Engineer: The target is a DUF1059 domain-containing protein from Actinomycetes, possibly a single domain of it: MKTISCKELGGACSQAFRGSTFEEVASQSQQHGAEMVALADQPHLDAMAEMMTILESGHVEEWMNAKMELFQLLPDDGE

The starting antibody Fv, numbered sequentially along its heavy (H:) and light (L:) chains, is: VH: QVQLVQSGAEVKKPGSSVKVSCKASGGIFLFQILHWVRQAPGQGLEWIGRINPFFGTTNYNQKFKGRATITADKSTSTAYMELSSLRSEDTAVYYCARFELFFFSLSDYWGQGTLVTVSS VL: QIQLTQSPSSLSASVGDRVTITCSASSSISSVYWYQQKPGKAPKAWIYYTSFFFSGVPSRFSGSGSGTDYTLTISSLQPEDFATYYCQQEYNKIWTFGGGTKVEIK

Backbone model:
């Protein structure tokens, strides 16, 4: 079980996500992002605009792999 | 939730053009990459191109050599694909698809497909 | 330009069988996507970056590979898995699809 913040994943705030796999924390991040976009939260809208820039760069896989590696290198919770 | 509705089937003559529309509902149109993919009867999938509606930039399969034009209208949440100088081998179902990287979750949404028949 | 060759082009299998589909690239690539398509329906994205699942994909599916050779495996085929599977790659924002592998009931 590991903990990663919205900001560490490339979002806009300190909301923490906990999971054993990157997919689990990514799912929580998506749900949090959807709530913030529905509220028209400008920092999270700006984070989405940055994601569109990454998509345009053609380096999406490299960027995603870097985030997956960041998660993998995090210490386990309670160790 | 995102839904994509495409324009109806078309019958075209060789040498003419077709413009297929793809209207989105749900989600935020500018935050989704739009792709066009076609499938001839009994055949595999063939990528035509994409548009990033946030920047208005496009990329195309070179096979179409400038015959394909992909556009987006943010005010109506609609993407378009126009294919010119039609030939019989362009007979296919044309799909629009949206790929969304939304806070590290990757999702795909597909339209119902538009049959374009090119015959004399 | 990169070409993807899938094999076999079709196969017949029974419920419960282990099925393996291959995708070979004409030159080294970083990863593949896999798509499932049922007759008369649009494709659905299934696996991204070789081995990661789209939402709702059953755990009996797995992907692996590197370089030029990639595989999709179904560990215990279920009735709903009879479909055509396509691999796809992206290079400099350009997509290429494989020719597809049709999985049919025996």
């Amino acid at each position: 079980m590991k903990t990663i913040s919205c900001k560490e994943l490339g979002g806009a705030c300190s909301q923490a996500f906990r999971g054993s796999t990157f997919e689990e924390v990514a799912s929580q991040s998506q749900q949090h992002g959807a709530e913030m976009v529905a509220l028209a939260d400008q920092p999270h809208l700006d984070a989405m605009a940055e994601m569109m820039t990454i998509l345009e760069s053609g380096h999406v896989e490299e960027w995603m792999n870097a985030k997956m590696e960041l998660f993998q290198l995090l210490p386990d919770d309670g160790e | 939730q995102v839904q994509l509705v495409q324009s109806g089937a078309e019958v075209k003559k060789p040498g003419s053009s077709v413009k297929v529309s793809c209207k989105a509902s749900g989600g935020i149109f500018l935050f989704q990459i739009l792709h066009w993919v076609r499938q001839a009867p009994g055949q595999g999938l063939e990528w035509i191109g994409r548009i990033n509606p946030f920047f208005g930039t496009t990329n195309y399969n070179q096979k179409f050599k400038g015959r394909a034009t992909i556009t987006a209208d943010k005010s109506t949440s609609t993407a378009y694909m126009e294919l010119s100088s039609l030939r019989s081998e362009d007979t296919a179902v044309y799909y629009c698809a949206r790929f969304e990287l939304f806070f590290f979750s990757l999702s795909d949404y597909w339209g119902q497909g538009t049959l374009v028949t090119v015959s004399s | 330009q990169i070409q993807l060759t899938q094999s076999p082009s079709s196969l017949s299998a029974s419920v419960g069988d282990r099925v393996t589909i291959t995708c070979s690239a004409s030159s080294s690539i970083s990863s593949v996507y896999w798509y499932q398509q049922k007759p008369g329906k649009a494709p659905k994205a299934w696996i991204y970056y070789t081995s990661f699942f789209f939402s709702g994909v059953p755990s009996r599916f797995s992907g692996s590979g590197s370089g030029t050779d990639y595989t999709l495996t179904i560990s215990s085929l279920q009735p709903e898995d009879f479909a055509t599977y396509y691999c796809q790659q992206e290079y400099n924002k350009i997509w290429t699809f494989g020719g597809g592998t049709k999985v049919e009931i025996k």

Analyst: All structures and binding changes here are computed predictions, unconfirmed by measurement.

Engineer: Would the antibody bind better or worse after H:I33F/H:F102N?

Analyst: Far worse, by prediction. In the starting design, our template, H:I33 rests against target M52 and L55, while H:F102 covers target Q30, G33, A34, V37 and M48. The variant cannot be placed reliably, so its contacts are unknown. A ring may crowd the first site, and polar asparagine may suit the largely nonpolar second site poorly.

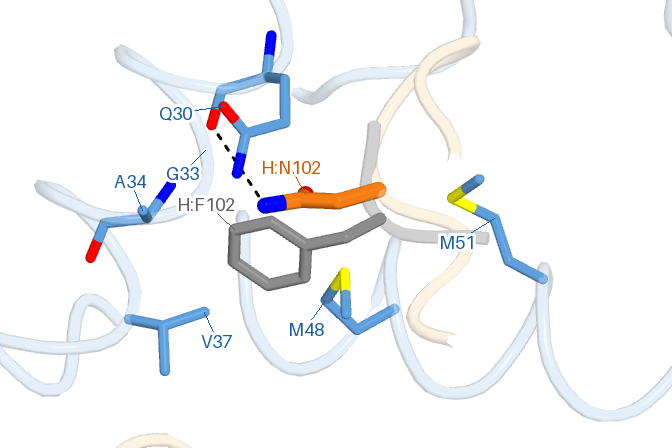
H:F102N is shown with target Q30, V37 and M48, the old side chain gray, the new one orange and target residues blue. The close-ups each come from a single predicted structure, whose polar contacts are dashed; some don't hold up in repeat predictions, and the text doesn't count them.

Engineer: Is complex formation favoured or disfavoured by H:I33K/H:F54I?

Analyst: Strongly disfavoured in the prediction, with no dependable structure. Lysine brings a charge to where H:I33 meets nonpolar target M52 and L55, and isoleucine replaces the ring lying on target A49 and M52. Either mutation could be responsible.

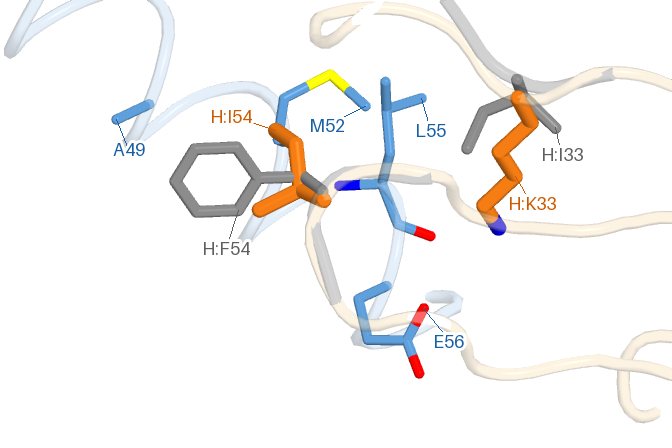
H:I33K/H:F54I is laid onto the template's pose beside target A49, M52, L55 and E56.

Engineer: Does binding survive H:L30F/L:Y49R intact?

Analyst: Yes, predicted binding is about the same, and the template stays. Both residues at H:30 only graze target M52. L:R49 keeps the tyrosine's packing on target E61 and M64, adding a salt bridge to E61 and a hydrogen bond to target N65. Among shifts elsewhere, H:F102 loses target Q30, G33 and A34, so gains and losses may cancel.

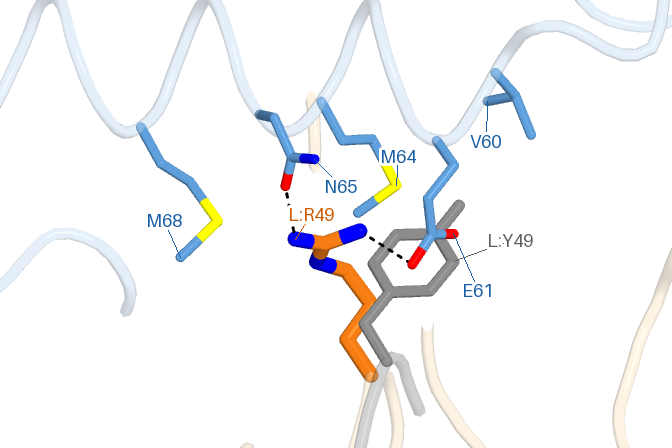
L:Y49R is shown with target E61, M64 and N65.

Engineer: Does the antibody bind better or worse with L:F52Y/L:K93T?

Analyst: Worse, the prediction says. Tyrosine at L:52 lies on target M68 just as phenylalanine does. L:K93 forms a salt bridge with target E56, hydrogen-bonds to its backbone and meets target G58, whereas the short, neutral threonine hardly reaches either residue. Losing the lysine is the likelier cause, though it is not changed alone.

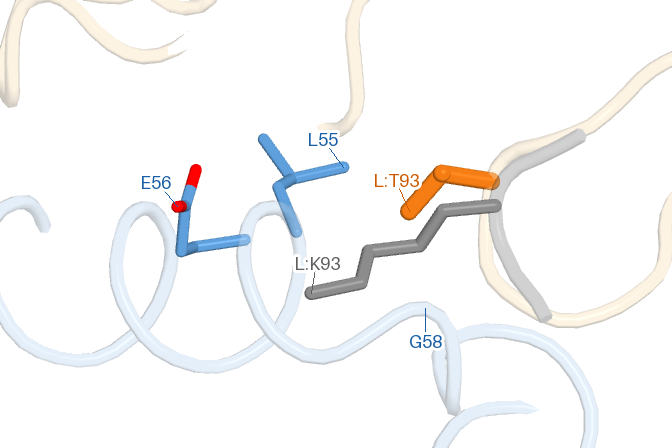
L:K93T is shown with target L55, E56 and G58.

Engineer: Does H:F55Y/H:F102S favour or disfavour the complex?

Analyst: It is predicted to disfavour it heavily, and no trustworthy arrangement emerges. Tyrosine adds a hydroxyl to a ring that sits on target M52, T53 and E56 in the template. Serine removes the broad nonpolar face of H:F102. Both pairs with a small polar residue there fare badly, which suggests that face matters.

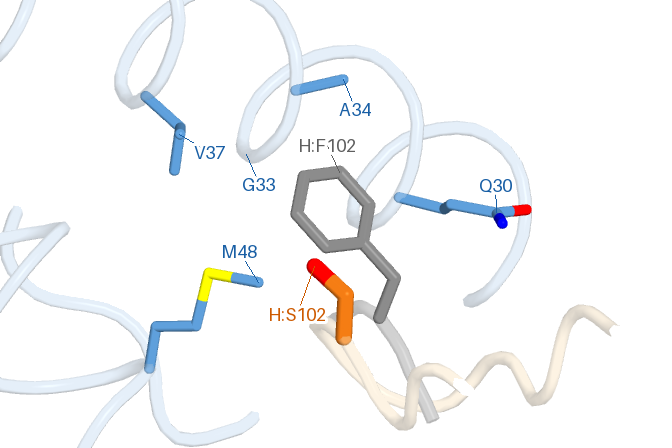
H:F102S is shown with target Q30, A34, V37 and M48.

Engineer: Does binding come through H:F54I/L:F52Y intact?

Analyst: No, it is expected to weaken greatly. The template's rings meet target A49 and M52 from H:54, and target M68 from L:52, but the new contacts are too uncertain to read. With H:F54I again in a poor variant, a branched side chain may be an inadequate substitute for the flat ring.

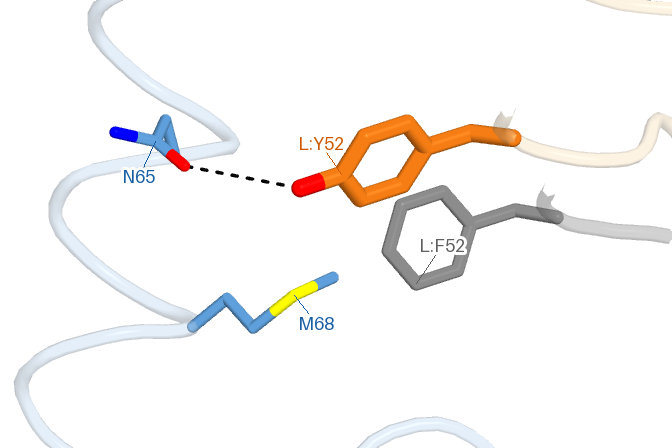
L:F52Y is shown with target N65 and M68.

Engineer: Would H:N52H/H:F103H bind better or worse?

Analyst: Far worse, as modelled, with no settled placement. In the template, H:N52 hydrogen-bonds to target E56. H:F103 nestles among target S29, G33, H44, M48 and M51, with a backbone hydrogen bond to S29. Histidine may be too bulky for the first role or too polar for the second.

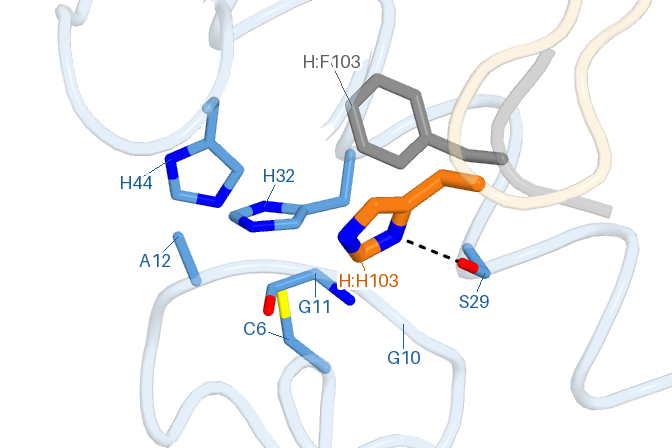
H:F103H is shown with target G10, S29, H32 and H44.

Engineer: Is the complex favoured or disfavoured by H:L30F/H:T57N?

Analyst: Disfavoured, by prediction, and its geometry is uncertain. H:L30 only skims target M52, while H:T57 lies against target E56 and hydrogen-bonds to it. Since H:L30F is tolerated in an earlier pair, suspicion falls tentatively on how asparagine fits at H:57.

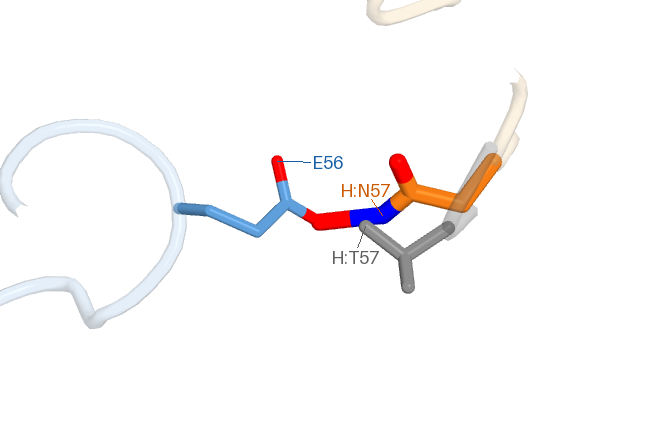
H:T57N is shown with target E56.

Engineer: Does binding survive L:F52R?

Analyst: Yes, and it is predicted to improve, so this becomes the template. Arginine keeps the phenylalanine's contact with target M68 and adds a salt bridge to target E23. The gain belongs to this one mutation, probably because its hydrocarbon stem can lie on methionine while its charged tip reaches glutamate.

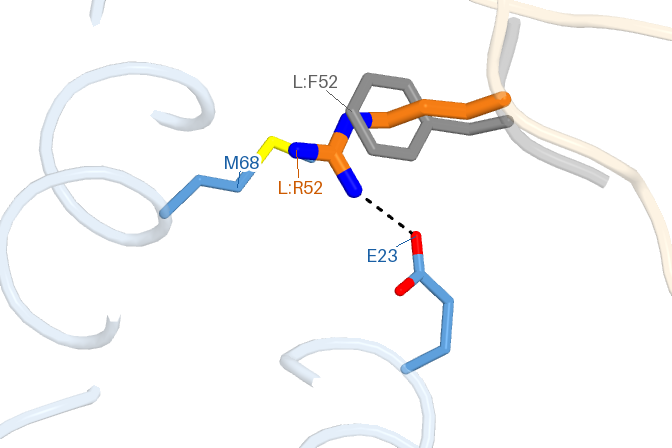
L:F52R is shown with target E23 and M68.

Engineer: Would binding be better or worse after H:I28A/L:R52W?

Analyst: Worse, according to the prediction. Tryptophan keeps target M68 but gives up the salt bridge to target E23. Alanine scarcely reaches target V37, which H:I28 rests on, although H:F103 now meets that valine. The costs of the two mutations cannot be separated.

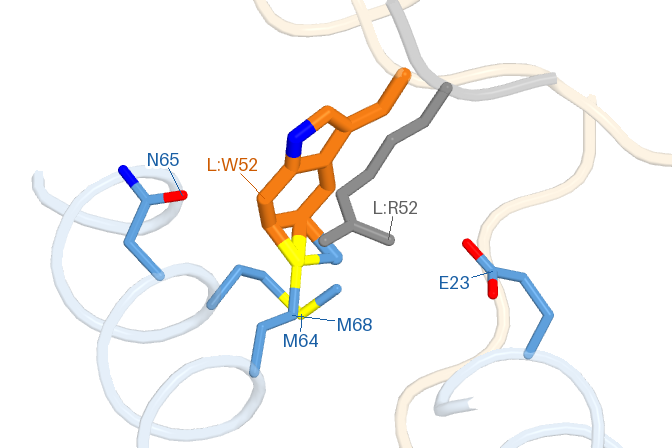
L:R52W is shown with target E23, M64 and M68.

Engineer: Does H:L30R/H:F99I favour or disfavour complex formation?

Analyst: It is predicted to favour it, and both mutations join the template. The contacts do not explain why. Arginine at H:30, like leucine, only brushes target M52, neither residue at H:99 holds a steady target contact, and H:F102 even loses target V37.

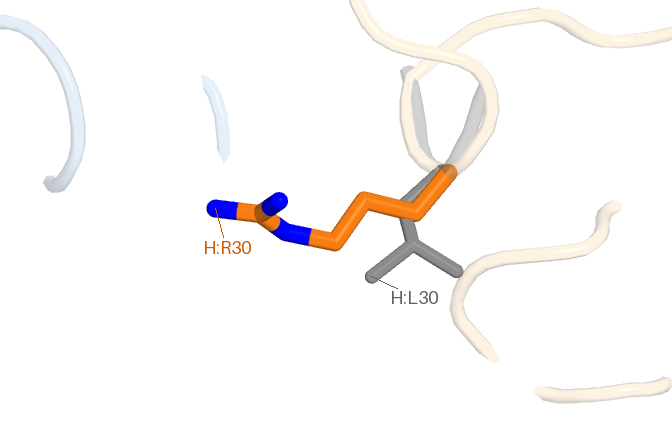
H:L30R is shown, with no target residue near enough to draw.

Engineer: Is binding intact after H:F102L/L:Y48E?

Analyst: No, modelled binding weakens. H:F102 spans target Q30, G33, A34 and M48, but leucine retains only M48. Framework residue L:Y48 hydrogen-bonds to target E23 and leans on target M68, while glutamate holds neither and may be repelled by E23. The hydrogen bond from L:S30 to target E61 also goes. Both mutations plausibly contribute.

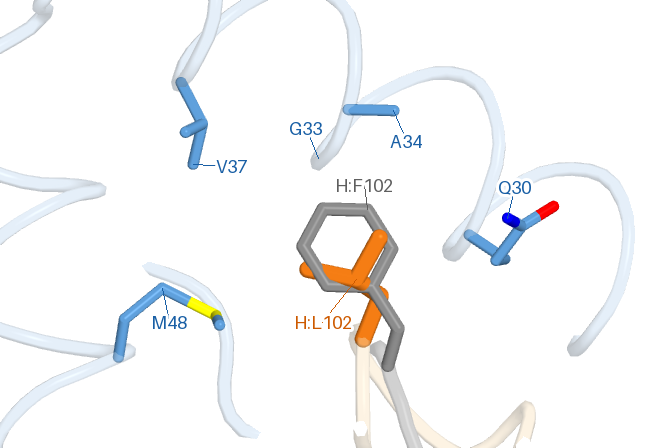
H:F102L is shown with target Q30, G33, A34 and M48.

Engineer: Would the antibody bind better or worse with H:T57K?

Analyst: Neither, predicted binding is similar, and the template keeps threonine. Lysine still lies against target E56 but lacks the hydrogen bond. That bond therefore seems dispensable, and its loss alone would not readily explain the earlier result with H:T57N.

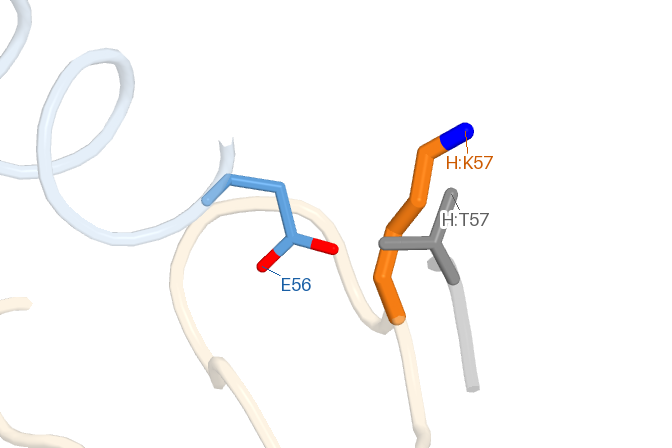
H:T57K is shown with target E56.

Engineer: Is association favoured or disfavoured by H:F31L/H:N52P?

Analyst: Strongly disfavoured, as computed. Leucine preserves the contacts of H:F31 with target M48 and M52. Proline cannot donate the hydrogen bond that H:N52 gives target E56, and it may distort the loop, since nearby H:F54 and H:T57 lose their packing on target A49 and E56, respectively. That makes proline the stronger suspect.

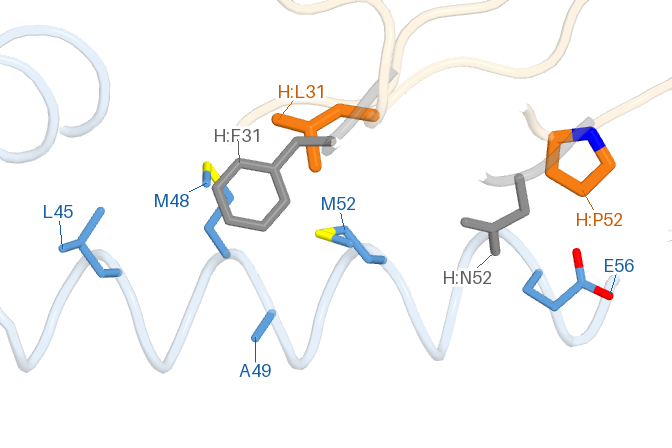
H:F31L/H:N52P is shown with target M48, A49, M52 and E56.

Engineer: Does binding hold up under H:N52S/L:R52F?

Analyst: No, it is predicted to fall sharply. Serine is shorter than asparagine and misses the hydrogen bond to target E56. Phenylalanine at L:52 keeps target M68 but loses the salt bridge to target E23, undoing the earlier gain. The size of the drop suggests serine adds a cost of its own.

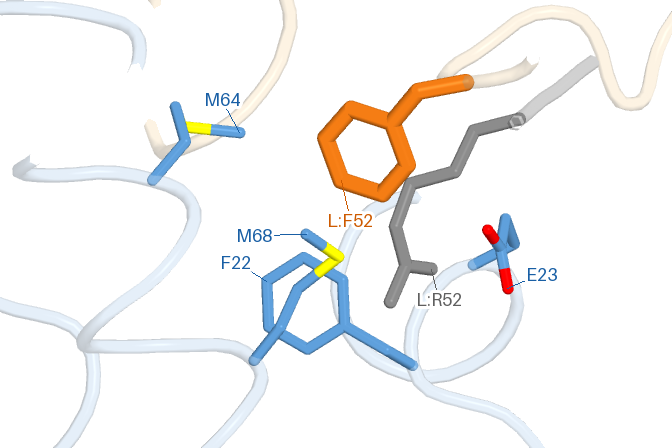
L:R52F is shown with target E23 and M68.

Engineer: Would the antibody bind better or worse after H:F104G/L:R52W?

Analyst: Neither, binding is expected to be similar, so the template stands. H:F104 sits among target L9, F22, W63, M64 and K67, and glycine leaves only faint contact there. Tryptophan trades the salt bridge for packing on target F22 and E23, keeping M68. That may partly compensate, but the contacts do not fully explain why so much can be lost.

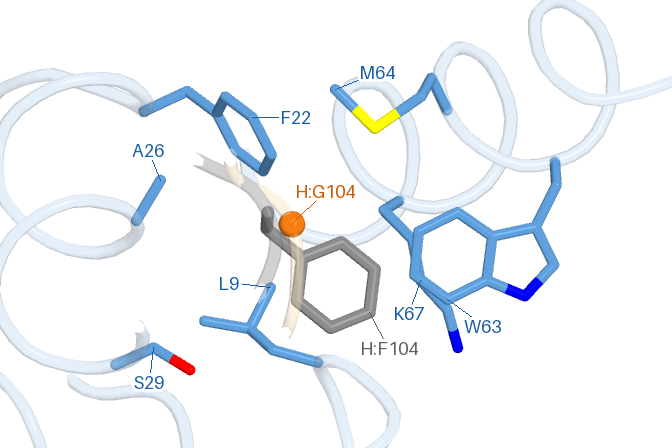
H:F104G is shown with target L9, F22, W63, M64 and K67.

Engineer: Is complex formation favoured or disfavoured by H:E100Q/H:S105V?

Analyst: Favoured in the prediction, and both mutations are kept. H:E100 has no steady target contact, whereas glutamine lightly touches target M52 and L55. Valine keeps the serine's contact with target Q30 and adds target A26, while H:F103 and H:F104 also gain packing. Removing a charge near nonpolar residues may help, as may the fuller fit of valine, but neither is isolated.

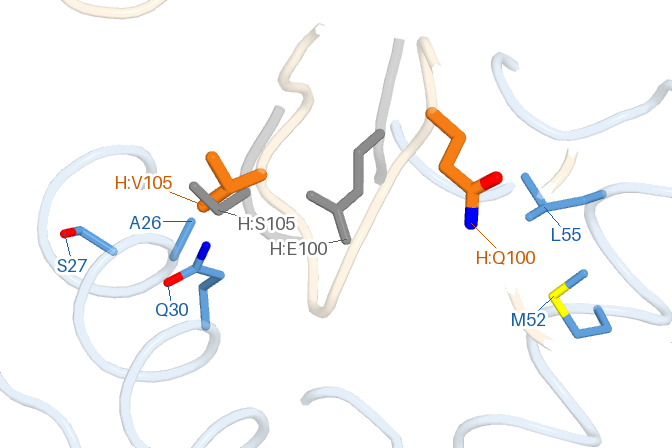
H:E100Q/H:S105V is shown with target A26, Q30, M52 and L55.

Engineer: Which design is best overall?

Analyst: The one carrying H:L30R/H:F99I/H:E100Q/H:S105V/L:F52R, which is predicted to bind far better than the start and has a confidently modelled interface. Its sequence is: VH: QVQLVQSGAEVKKPGSSVKVSCKASGGIFRFQILHWVRQAPGQGLEWIGRINPFFGTTNYNQKFKGRATITADKSTSTAYMELSSLRSEDTAVYYCARIQLFFFVLSDYWGQGTLVTVSS VL: QIQLTQSPSSLSASVGDRVTITCSASSSISSVYWYQQKPGKAPKAWIYYTSRFFSGVPSRFSGSGSGTDYTLTISSLQPEDFATYYCQQEYNKIWTFGGGTKVEIK

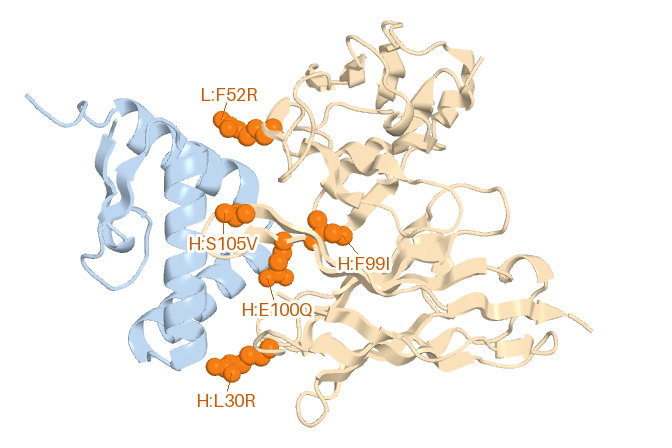
The whole final complex is shown with the target pale blue, the binder pale orange and side chains that differ from the start as orange spheres.

Engineer: What does this target want from a binder?

Analyst: The predictions favour nonpolar cover over its helices. H:F31, H:I33, H:F54 and H:F55 surround target M52. H:F102 and H:F103 lie across target Q30 and M48, and H:V105 reaches target A26. H:L101 and H:F104 meet target M64, though the H:F104 ring can be spared, at least alongside L:R52W.

They also favour positive charges and hydrogen-bond donors facing the target's glutamates. H:R50, H:N52 and L:K93 engage target E56, while L:S30 and L:S31 engage target E61. Arginine at L:52, pairing with target E23, is the only gain traced to a single mutation. H:R30 with H:I99 is worth keeping although unexplained, as is neutral H:Q100 with H:V105.

The warnings come from paired mutations and are less certain. The predictions argue against smaller or more polar residues at H:102 and H:103, bulk or charge at H:33, isoleucine at H:54, glutamate at L:48, and replacing H:N52 or L:K93.